# Reading a nanobody interface on a UspA-like protein, one variant at a time

The surface this nanobody covers is a patch where strands meet helices on a UspA-like universal stress protein from Nitrososphaera. It offers a mix of charged side chains, small hydrophobic ones and exposed backbone.

Target sequence: MRKEVYSKVLVATDGSECARKALESAIKIVKASNGSLTIIHVLQIPRTVGFGKKLTPEILLFYRRDAKAFLAEQQREVELHGIKADILLREGSPAKAILNAAKAMNADLIVMGSRGLGGVKELFLGSVSNAVVHSSKISVLITK

Starting nanobody: EVQLVESGGGLVQAGGSLRLSCVASGITSEDFMIAWYRQPPGNERDWVATIGSYGTFYADSVKGRFTVSRDNAKNTLYLQMNSLEPEDTATYYCWDDDSDIWGQGTLVTVSS

Predicted starting complex, target first:
């Protein structure tokens, strides 16, 4: 049977160069499939009071608002390509959040960069992408 | 803390209708996504439908027969199931992706 153009695509971004390439690839795929794109960003805010620092509700709200503004910029860029894009902000463990979001939307493809902002150039996969590839039940496209 | 409680399951004749409820408490994210899954006897859980802040999505096998909706005032999500078939027999669960919390499930039996 005729099927399976990747049409429900989840792309993960942290603002890194690898993530930008991931978004570009996701746009091309969704254009070809006439599908939909969801852009997820996972915000990691330390919750410990290690080093004697305490995160106030005001600081947490700022981080969340900044992350939403970042996602809105990404959404706008994607929509300039004629693609309907949704944005999703999650907090906590990036691999778990990405996998759960893909499951909730019944995605048929996860697209992500090989490394994040802090990734070591000599590594082929960062910790998040490695965990997603290992645990995903759907196709994962890793971009470099 | 997120808690999800399903209800409304039961025995129904083929061609009939049934409405399931999922009472969802503790959901604070404006970007919510809550999914209905079902587990037929002896099988794995299958995705049925999702309702999120930006829309609804349906599995091909239930499109046109099932509808998801939300009553924000009651923190309740509904799965309206019409034109039920014996193949729809399953335990139905709701699941919140953000918290990774599942409800306990509600059994739907569709007899021929």
């Amino acid at each position: 049977m005729r099927k399976e153009v990747y049409s429900k695509v989840l792309v993960a971004t942290d603002g890194s160069e690898c993530a930008r390439k991931a978004l570009e690839s996701a746009i091309k795929i969704v254009k070809a499939s006439n599908g939909s794109l969801t852009i997820i960003h996972v915000l990691q805010i330390p919750r410990t009071v290690g080093f004697g620092k305490k995160l106030t509700p005001e600081i947490l709200l700022f981080y969340r608002r900044d992350a939403k503004a970042f996602l809105a910029e990404q959404q706008r860029e994607v929509e300039l390509h004629g693609i309907k894009a949704d944005i999703l902000l999650r907090e906590g463990s990036p691999a778990k959040a990405i996998l759960n979001a893909a499951k909730a939307m019944n995605a048929d493809l996860i697209v992500m960069g090989s490394r994040g902002l802090g990734g070591v150039k000599e590594l082929f996969l960062g910790s998040v992408s490695n965990a997603v590839v290992h645990s995903s039940k759907i196709s994962v496209l890793i971009t470099k | 803390e997120v808690q999800l409680v399903e209800s409304g399951g039961g025995l129904v004749q083929a061609g009939g209708s049934l409405r399931l409820s999922c009472v969802a408490s503790g959901i604070t994210s404006e970007d919510f996504m809550i999914a209905w899954y079902r587990q037929p006897p002896g099988n794995e859980r299958d995705w049925v439908a999702t309702i999120g802040s930006y829309g609804t999505f349906y599995a091909d096998s239930v499109k046109g027969r099932f509808t998801v909706s939300r009553d924000n005032a009651k923190n309740t999500l509904y799965l309206q199931m019409n034109s039920l078939e014996p193949e729809d027999t399953a335990t139905y669960y709701c699941w919140d992706d953000d918290s990774d919390i599942w409800g306990q499930g509600t059994l739907v039996t569709v007899s021929s």

All structures and binding effects here come from computational prediction, not from bench experiments. Residues are numbered sequentially along each chain, not by an antibody scheme. Each variant is built on and compared with the parent, meaning the best design so far.

## 1. p.Phe32Asp + p.Asp100Asn

The predicted effect of this pair on binding is strongly negative. In the parent, CDR1's Phe32 only grazes the target's Arg90, while CDR3's Asp100 forms a salt bridge with the target's Lys96. The variant cannot be placed reliably. Losing that charge pairing could hurt, as could swapping an aromatic ring for an acid, and the two cannot be separated here.

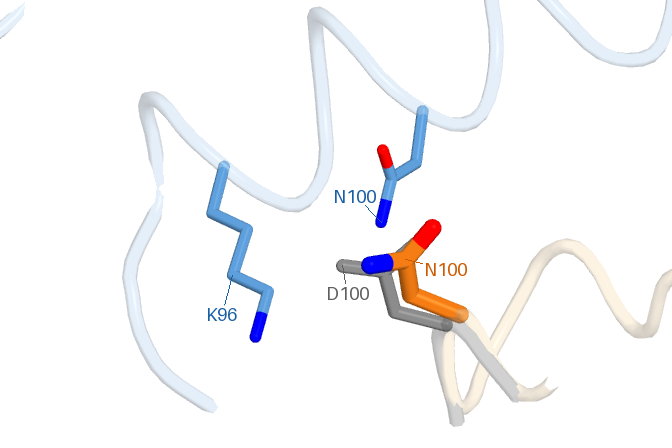
The p.Asp100Asn replacement on the parent's pose near target Lys96 and Asn100, with the old side chain gray, the new one orange and target residues blue. In every panel, a dashed line is a polar contact in that particular model; the text counts only contacts that most of the models share.

## 2. p.Thr50Gly + p.Asp97His

In silico, this variant's affinity falls far below the parent's. CDR2's Thr50 normally rests on the target's Ala104 and hydrogen bonds to its backbone. CDR3's Asp97 pairs with the target's Arg90 and lies against Asn100 and Ala104. Glycine has no hydroxyl and histidine no negative charge, so either could explain why no convincing complex emerges.

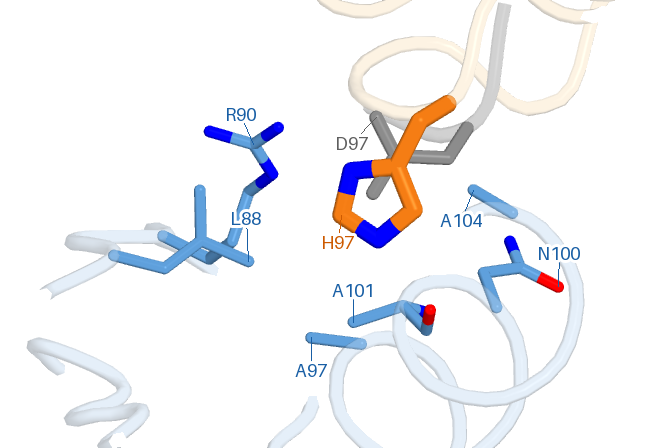
The p.Asp97His replacement overlaid on the parent's pose, near target Leu88, Arg90, Asn100 and Ala104.

## 3. p.Tyr54Glu + p.Tyr58Phe

Modelled target engagement is sharply reduced with these two CDR2 replacements. The parent's Tyr54 leans on the target's Asp86, and its Tyr58 makes no consistent contact. The variant has no dependable binding geometry. Repulsion between the new glutamate and Asp86 is plausible, though p.Tyr58Phe may contribute.

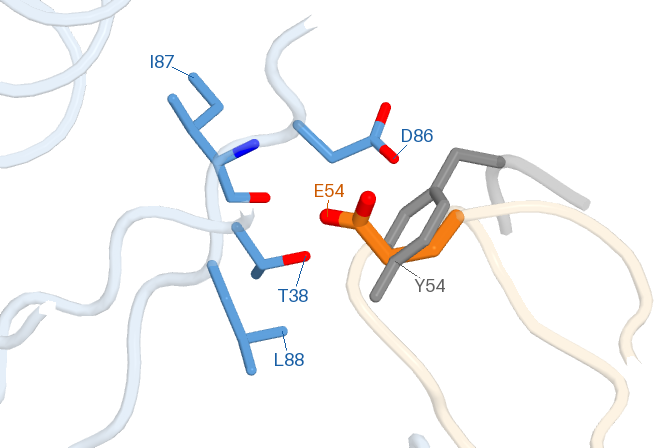
The p.Tyr54Glu replacement superimposed on the parent's pose, beside target Thr38, Asp86, Ile87 and Leu88.

## 4. p.Met33His

The computed effect of p.Met33His on binding is severely negative. CDR1's Met33 sits against the target's Leu88, Ala101 and Ala104, and with histidine there the placement becomes uncertain. This is a single replacement, so the position clearly matters. A flexible, nonpolar methionine probably fits that greasy patch better than a rigid, polar ring.

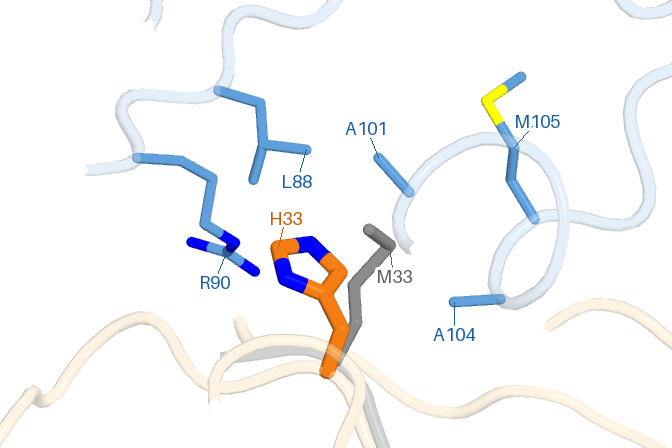
The p.Met33His replacement laid onto the parent's pose among target Leu88, Ala101, Ala104 and Met105.

## 5. p.Ser29Asn

Predicted affinity improves over the parent. CDR1's Ser29 merely brushes the target's Arg90, whereas Asn29 hydrogen bonds to the backbone of the target's Leu89. The longer amide side chain seems to reach a strand that serine cannot. This variant becomes the parent.

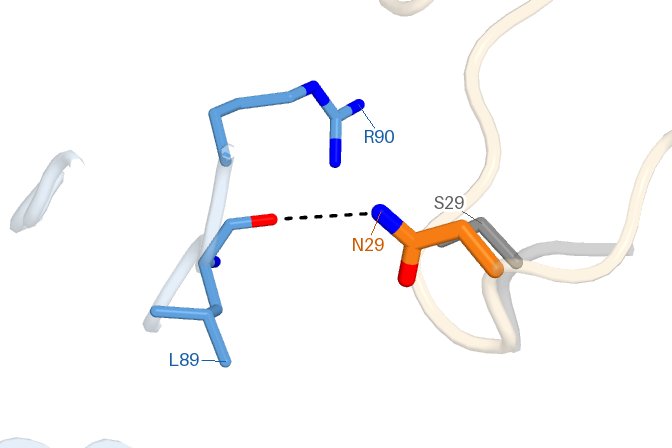
The p.Ser29Asn replacement next to target Leu89 and Arg90.

## 6. p.Tyr54Glu + p.Asp100Glu

Computed engagement is much poorer than the parent's, and no trustworthy arrangement is found. The binder again puts glutamate where Tyr54 met the target's Asp86. Glu100 keeps the charge that paired with the target's Lys96 but lengthens the side chain. Two large losses with Glu54 support the repulsion idea, although each involves a second replacement.

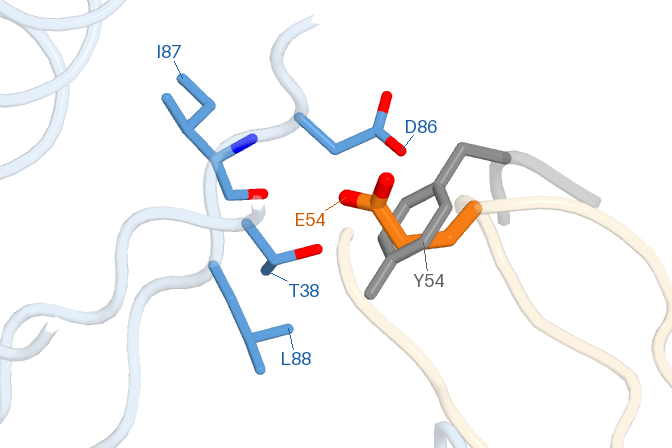
The p.Tyr54Glu replacement mapped onto the parent's pose, with target Thr38, Asp86, Ile87 and Leu88.

## 7. p.Tyr54Arg + p.Gly55Ser

The predicted effect of this CDR2 pair on binding is positive. Where Tyr54 lay on the target's Asp86, Arg54 makes only glancing contact with Gln75, Glu79, Lys84, Ala85 and Asp86. Ser55 hydrogen bonds to Asp86, where glycine had no stable contact. The binder's Asp100 loses its packing against the target's Lys96 but keeps the salt bridge.

A positive charge near the target's Glu79 and Asp86 makes chemical sense, and so does a hydroxyl donor, but this variant cannot divide the credit. Both replacements go into the new parent.

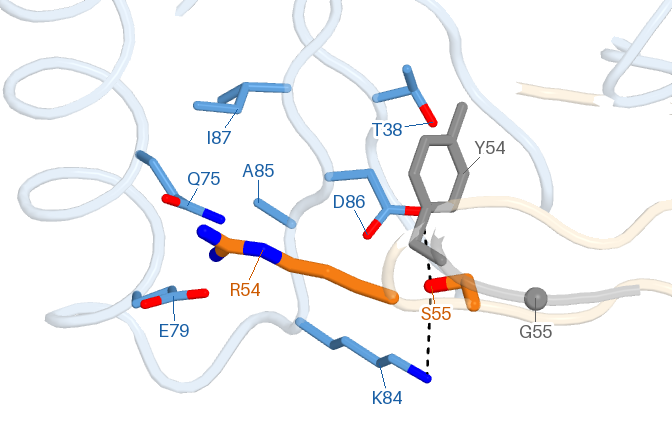
The p.Tyr54Arg + p.Gly55Ser replacements with target Gln75, Glu79, Lys84 and Asp86.

## 8. p.Glu30Asp

In silico, affinity is on par with the parent. CDR1's Glu30 hardly reaches the target's Lys68, while Asp30 forms a salt bridge with it. The binder's Asp100 also settles back against the target's Lys96, but its Phe57 leaves the target's Lys8. These shifts may cancel, or an exposed salt bridge may simply be worth little. The parent stays.

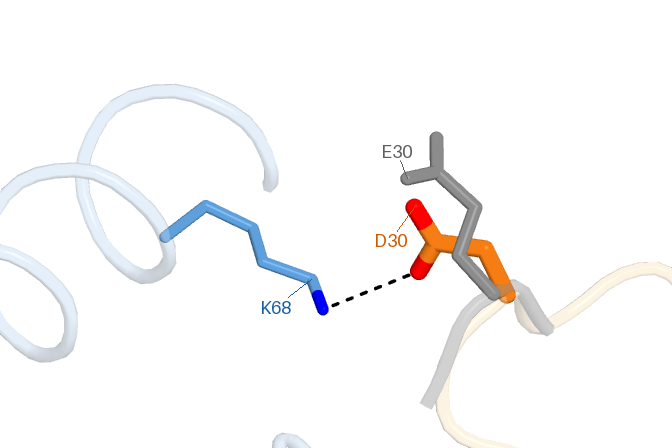
The p.Glu30Asp replacement beside target Lys68.

## 9. p.Ser53Thr + p.Asp97Pro

Predicted engagement drops steeply, and the model cannot settle on a complex. CDR2's Ser53 has no regular target contact in the parent. Proline at binder position 97 removes the acid that pairs with the target's Arg90 and constrains the CDR3 backbone. That makes it the likelier cause, though this pair alone cannot show it.

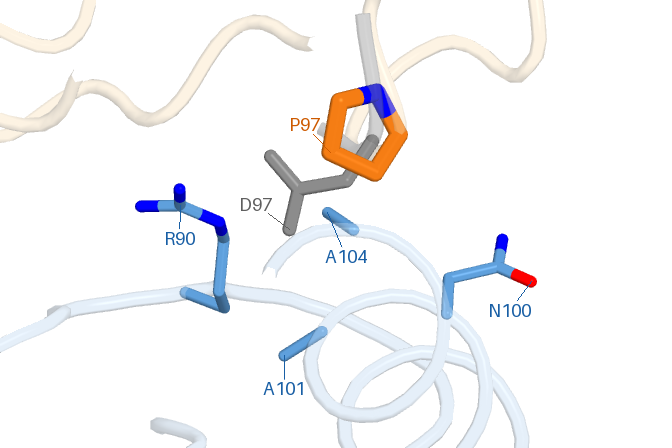
The p.Asp97Pro replacement near target Arg90, Asn100, Ala101 and Ala104.

## 10. p.Ser55Ala

The modelled effect of p.Ser55Ala on binding is neutral. Ala55 gives up the hydrogen bond to the target's Asp86. The binder's Asp31 also loses contact with the target's Leu88 and Leu89, and Met33 with Met105, while Asp100 regains its packing on Lys96.

The Ser55 hydroxyl therefore looks dispensable. That hints that Arg54 drove the gain in variant 7, although simply replacing glycine could have helped too. The parent keeps Ser55.

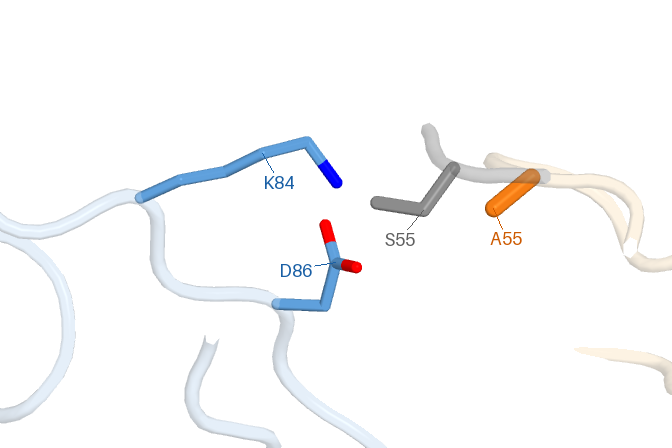
The p.Ser55Ala replacement near target Lys84 and Asp86.

## 11. p.Asp97Pro

Computed affinity declines heavily relative to the parent. Pro97 still lies against the target's Asn100 and Ala104 and makes a backbone hydrogen bond to Asn100, but the Arg90 salt bridge is gone. The binder's Asp31 comes away from the target's Leu88 and Leu89, and its Tyr37 from Lys103.

New contacts from the binder's Ser53 to the target's Asp86, and from Arg54 to Gln75, do not compensate. Proline alone is enough for a large loss, probably through the missing charge and perhaps also through loop strain.

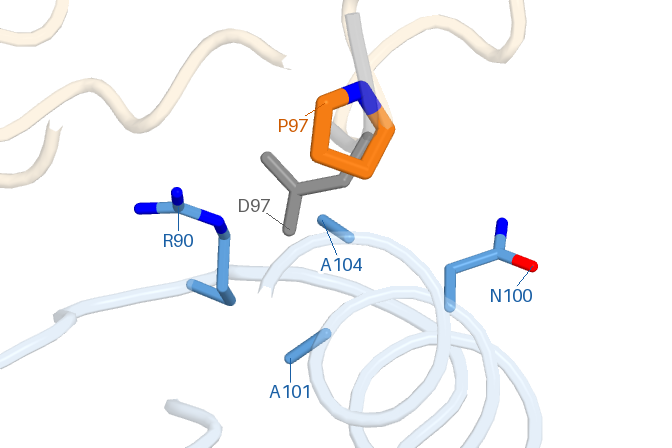
The p.Asp97Pro replacement with target Arg90, Asn100, Ala101 and Ala104.

## 12. p.Met33Leu + p.Asp97Pro

Target engagement is predicted to be greatly reduced. Leu33 keeps methionine's contacts with the target's Leu88 and Ala104 but misses Met105, and Pro97 again has no bridge to Arg90. The binder also loses Tyr37's packing on Lys103 and Asp100's bridge to Lys96, while Ser55 gains a backbone hydrogen bond to Asp86. Since proline is so costly by itself, we learn little about leucine beyond its offering no rescue.

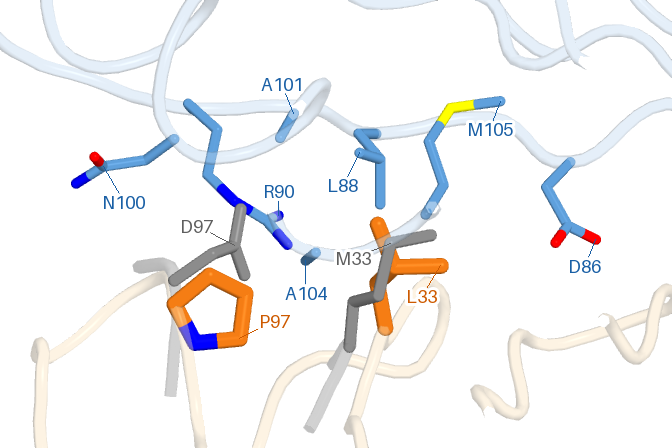
The p.Met33Leu + p.Asp97Pro replacements with target Leu88, Arg90, Asn100, Ala104 and Met105.

## 13. p.Phe57Tyr

The expected effect of p.Phe57Tyr on binding is neutral. CDR2's Phe57 rests against the target's Lys8 and Met105. Tyrosine keeps Met105 and trades the Lys8 contact for a hydrogen bond to Asp86. It looks like an even exchange, so the parent is unchanged.

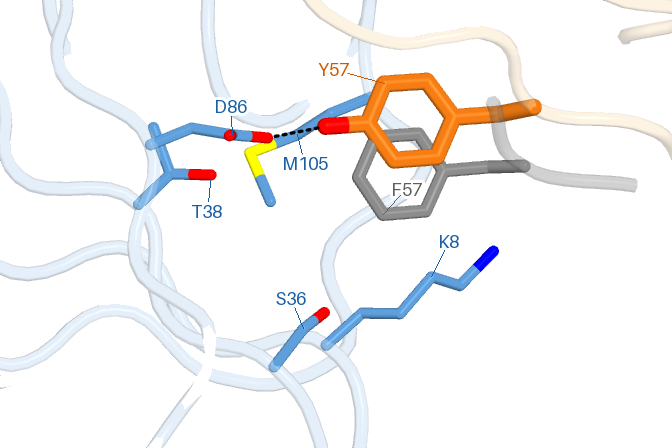
The p.Phe57Tyr replacement among target Lys8, Asp86 and Met105.

## 14. p.Asp31Glu

In silico, affinity matches the parent's. CDR1's Asp31 bridges to the target's Lys68, lies on Leu88 and hydrogen bonds with Leu89 and Arg90. Glu31 loses the bridge, keeps the rest and adds contact with Ile87, while the binder's Met33 slips off the target's Met105. The hydrogen bonds along the strand may matter more than the Lys68 pairing. Asp31 stays.

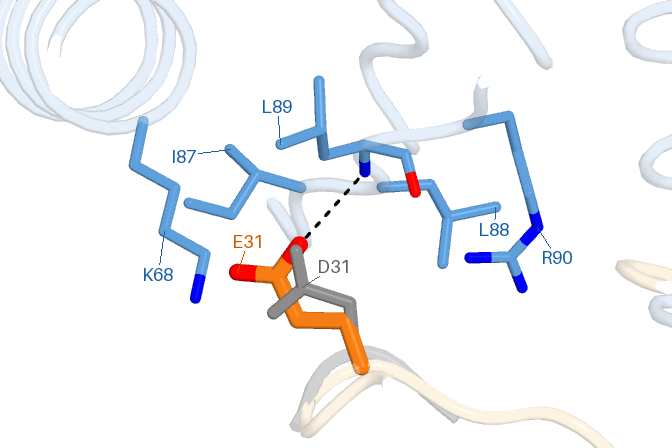
The p.Asp31Glu replacement beside target Lys68, Ile87, Leu88, Leu89 and Arg90.

## 15. p.Asp97Leu

Modelled engagement is far weaker than the parent's, with no credible placement. Leucine could in principle cover the target's Asn100 and Ala104 as aspartate does, but it cannot pair with Arg90. It also lacks proline's backbone restriction, so the missing carboxylate is the simplest explanation common to both.

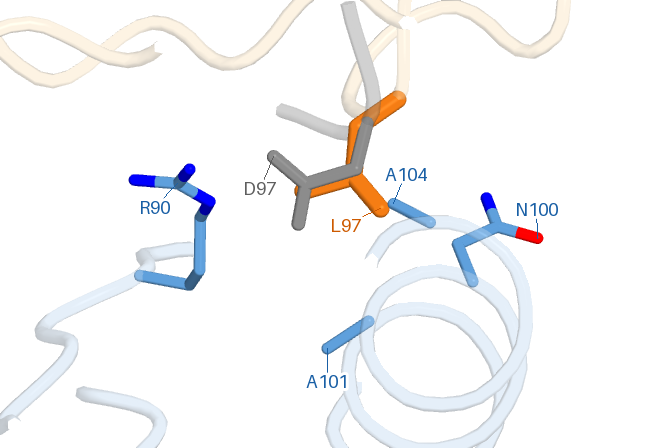
The p.Asp97Leu replacement near target Arg90, Asn100, Ala101 and Ala104.

## 16. p.Phe32Ile + p.Asp97Pro

The predicted effect of this pair on binding is strongly negative. Ile32 loses phenylalanine's faint touch on the target's Arg90, and Pro97 keeps its contacts with Asn100 and Ala104 without the salt bridge. The binder's Arg54 gains contact with the target's Gln75, and Ser55 a backbone hydrogen bond to Asp86, but Tyr37 again leaves Lys103. Proline could account for the whole loss, so isoleucine's own effect is unknown.

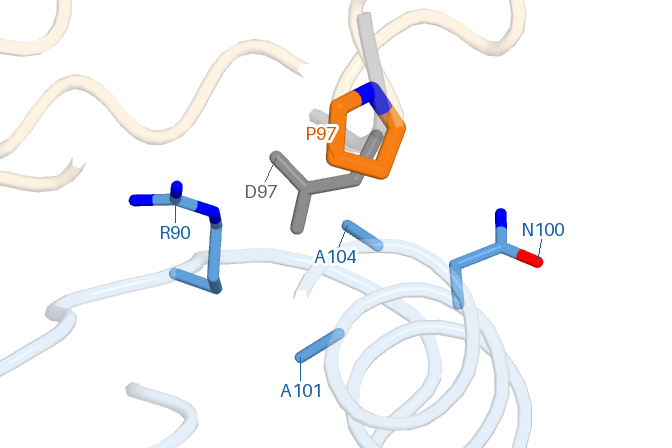
The p.Asp97Pro replacement shown against target Arg90, Asn100, Ala101 and Ala104.

## The best design and what this target wants

The best design is variant 7, carrying p.Ser29Asn + p.Tyr54Arg + p.Gly55Ser. It is predicted to bind far better than the start, with moderate confidence in the modelled interface.

Final sequence: EVQLVESGGGLVQAGGSLRLSCVASGITNEDFMIAWYRQPPGNERDWVATIGSRSTFYADSVKGRFTVSRDNAKNTLYLQMNSLEPEDTATYYCWDDDSDIWGQGTLVTVSS

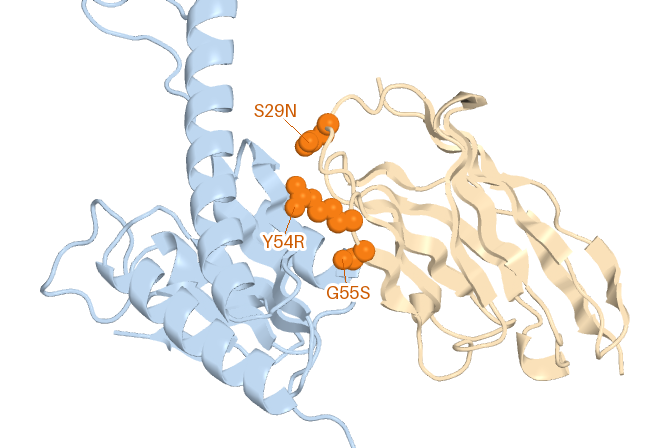
The whole final complex, with the target pale blue, the binder pale orange and side chains that differ from the start as orange spheres.

Above all, the predictions favor aspartate at binder position 97, facing the target's Arg90, and flexible, nonpolar methionine at 33, against Leu88, Ala104 and Met105. Around them, the binder's Tyr37, Trp47, Thr50, Trp95 and Trp102 cover the target's stretch from Asn100 to Asn106, and its Asp100 pairs with Lys96. None of these surrounding residues is tested alone.

In CDR1, the predictions favor asparagine at 29 to hydrogen bond with the target's Leu89 backbone, and accept either acid at 30 and 31. In CDR2, they favor arginine at 54, near the target's Glu79 and Asp86, together with a small serine or alanine at 55. Either phenylalanine or tyrosine serves at 57.

They argue against giving up the acid at 97, against histidine at 33 and, less certainly, against glutamate at 54. An extra salt bridge or hydrogen bond at the rim does not by itself promise better predicted binding, so protect the central charge pair and hydrophobic patch first.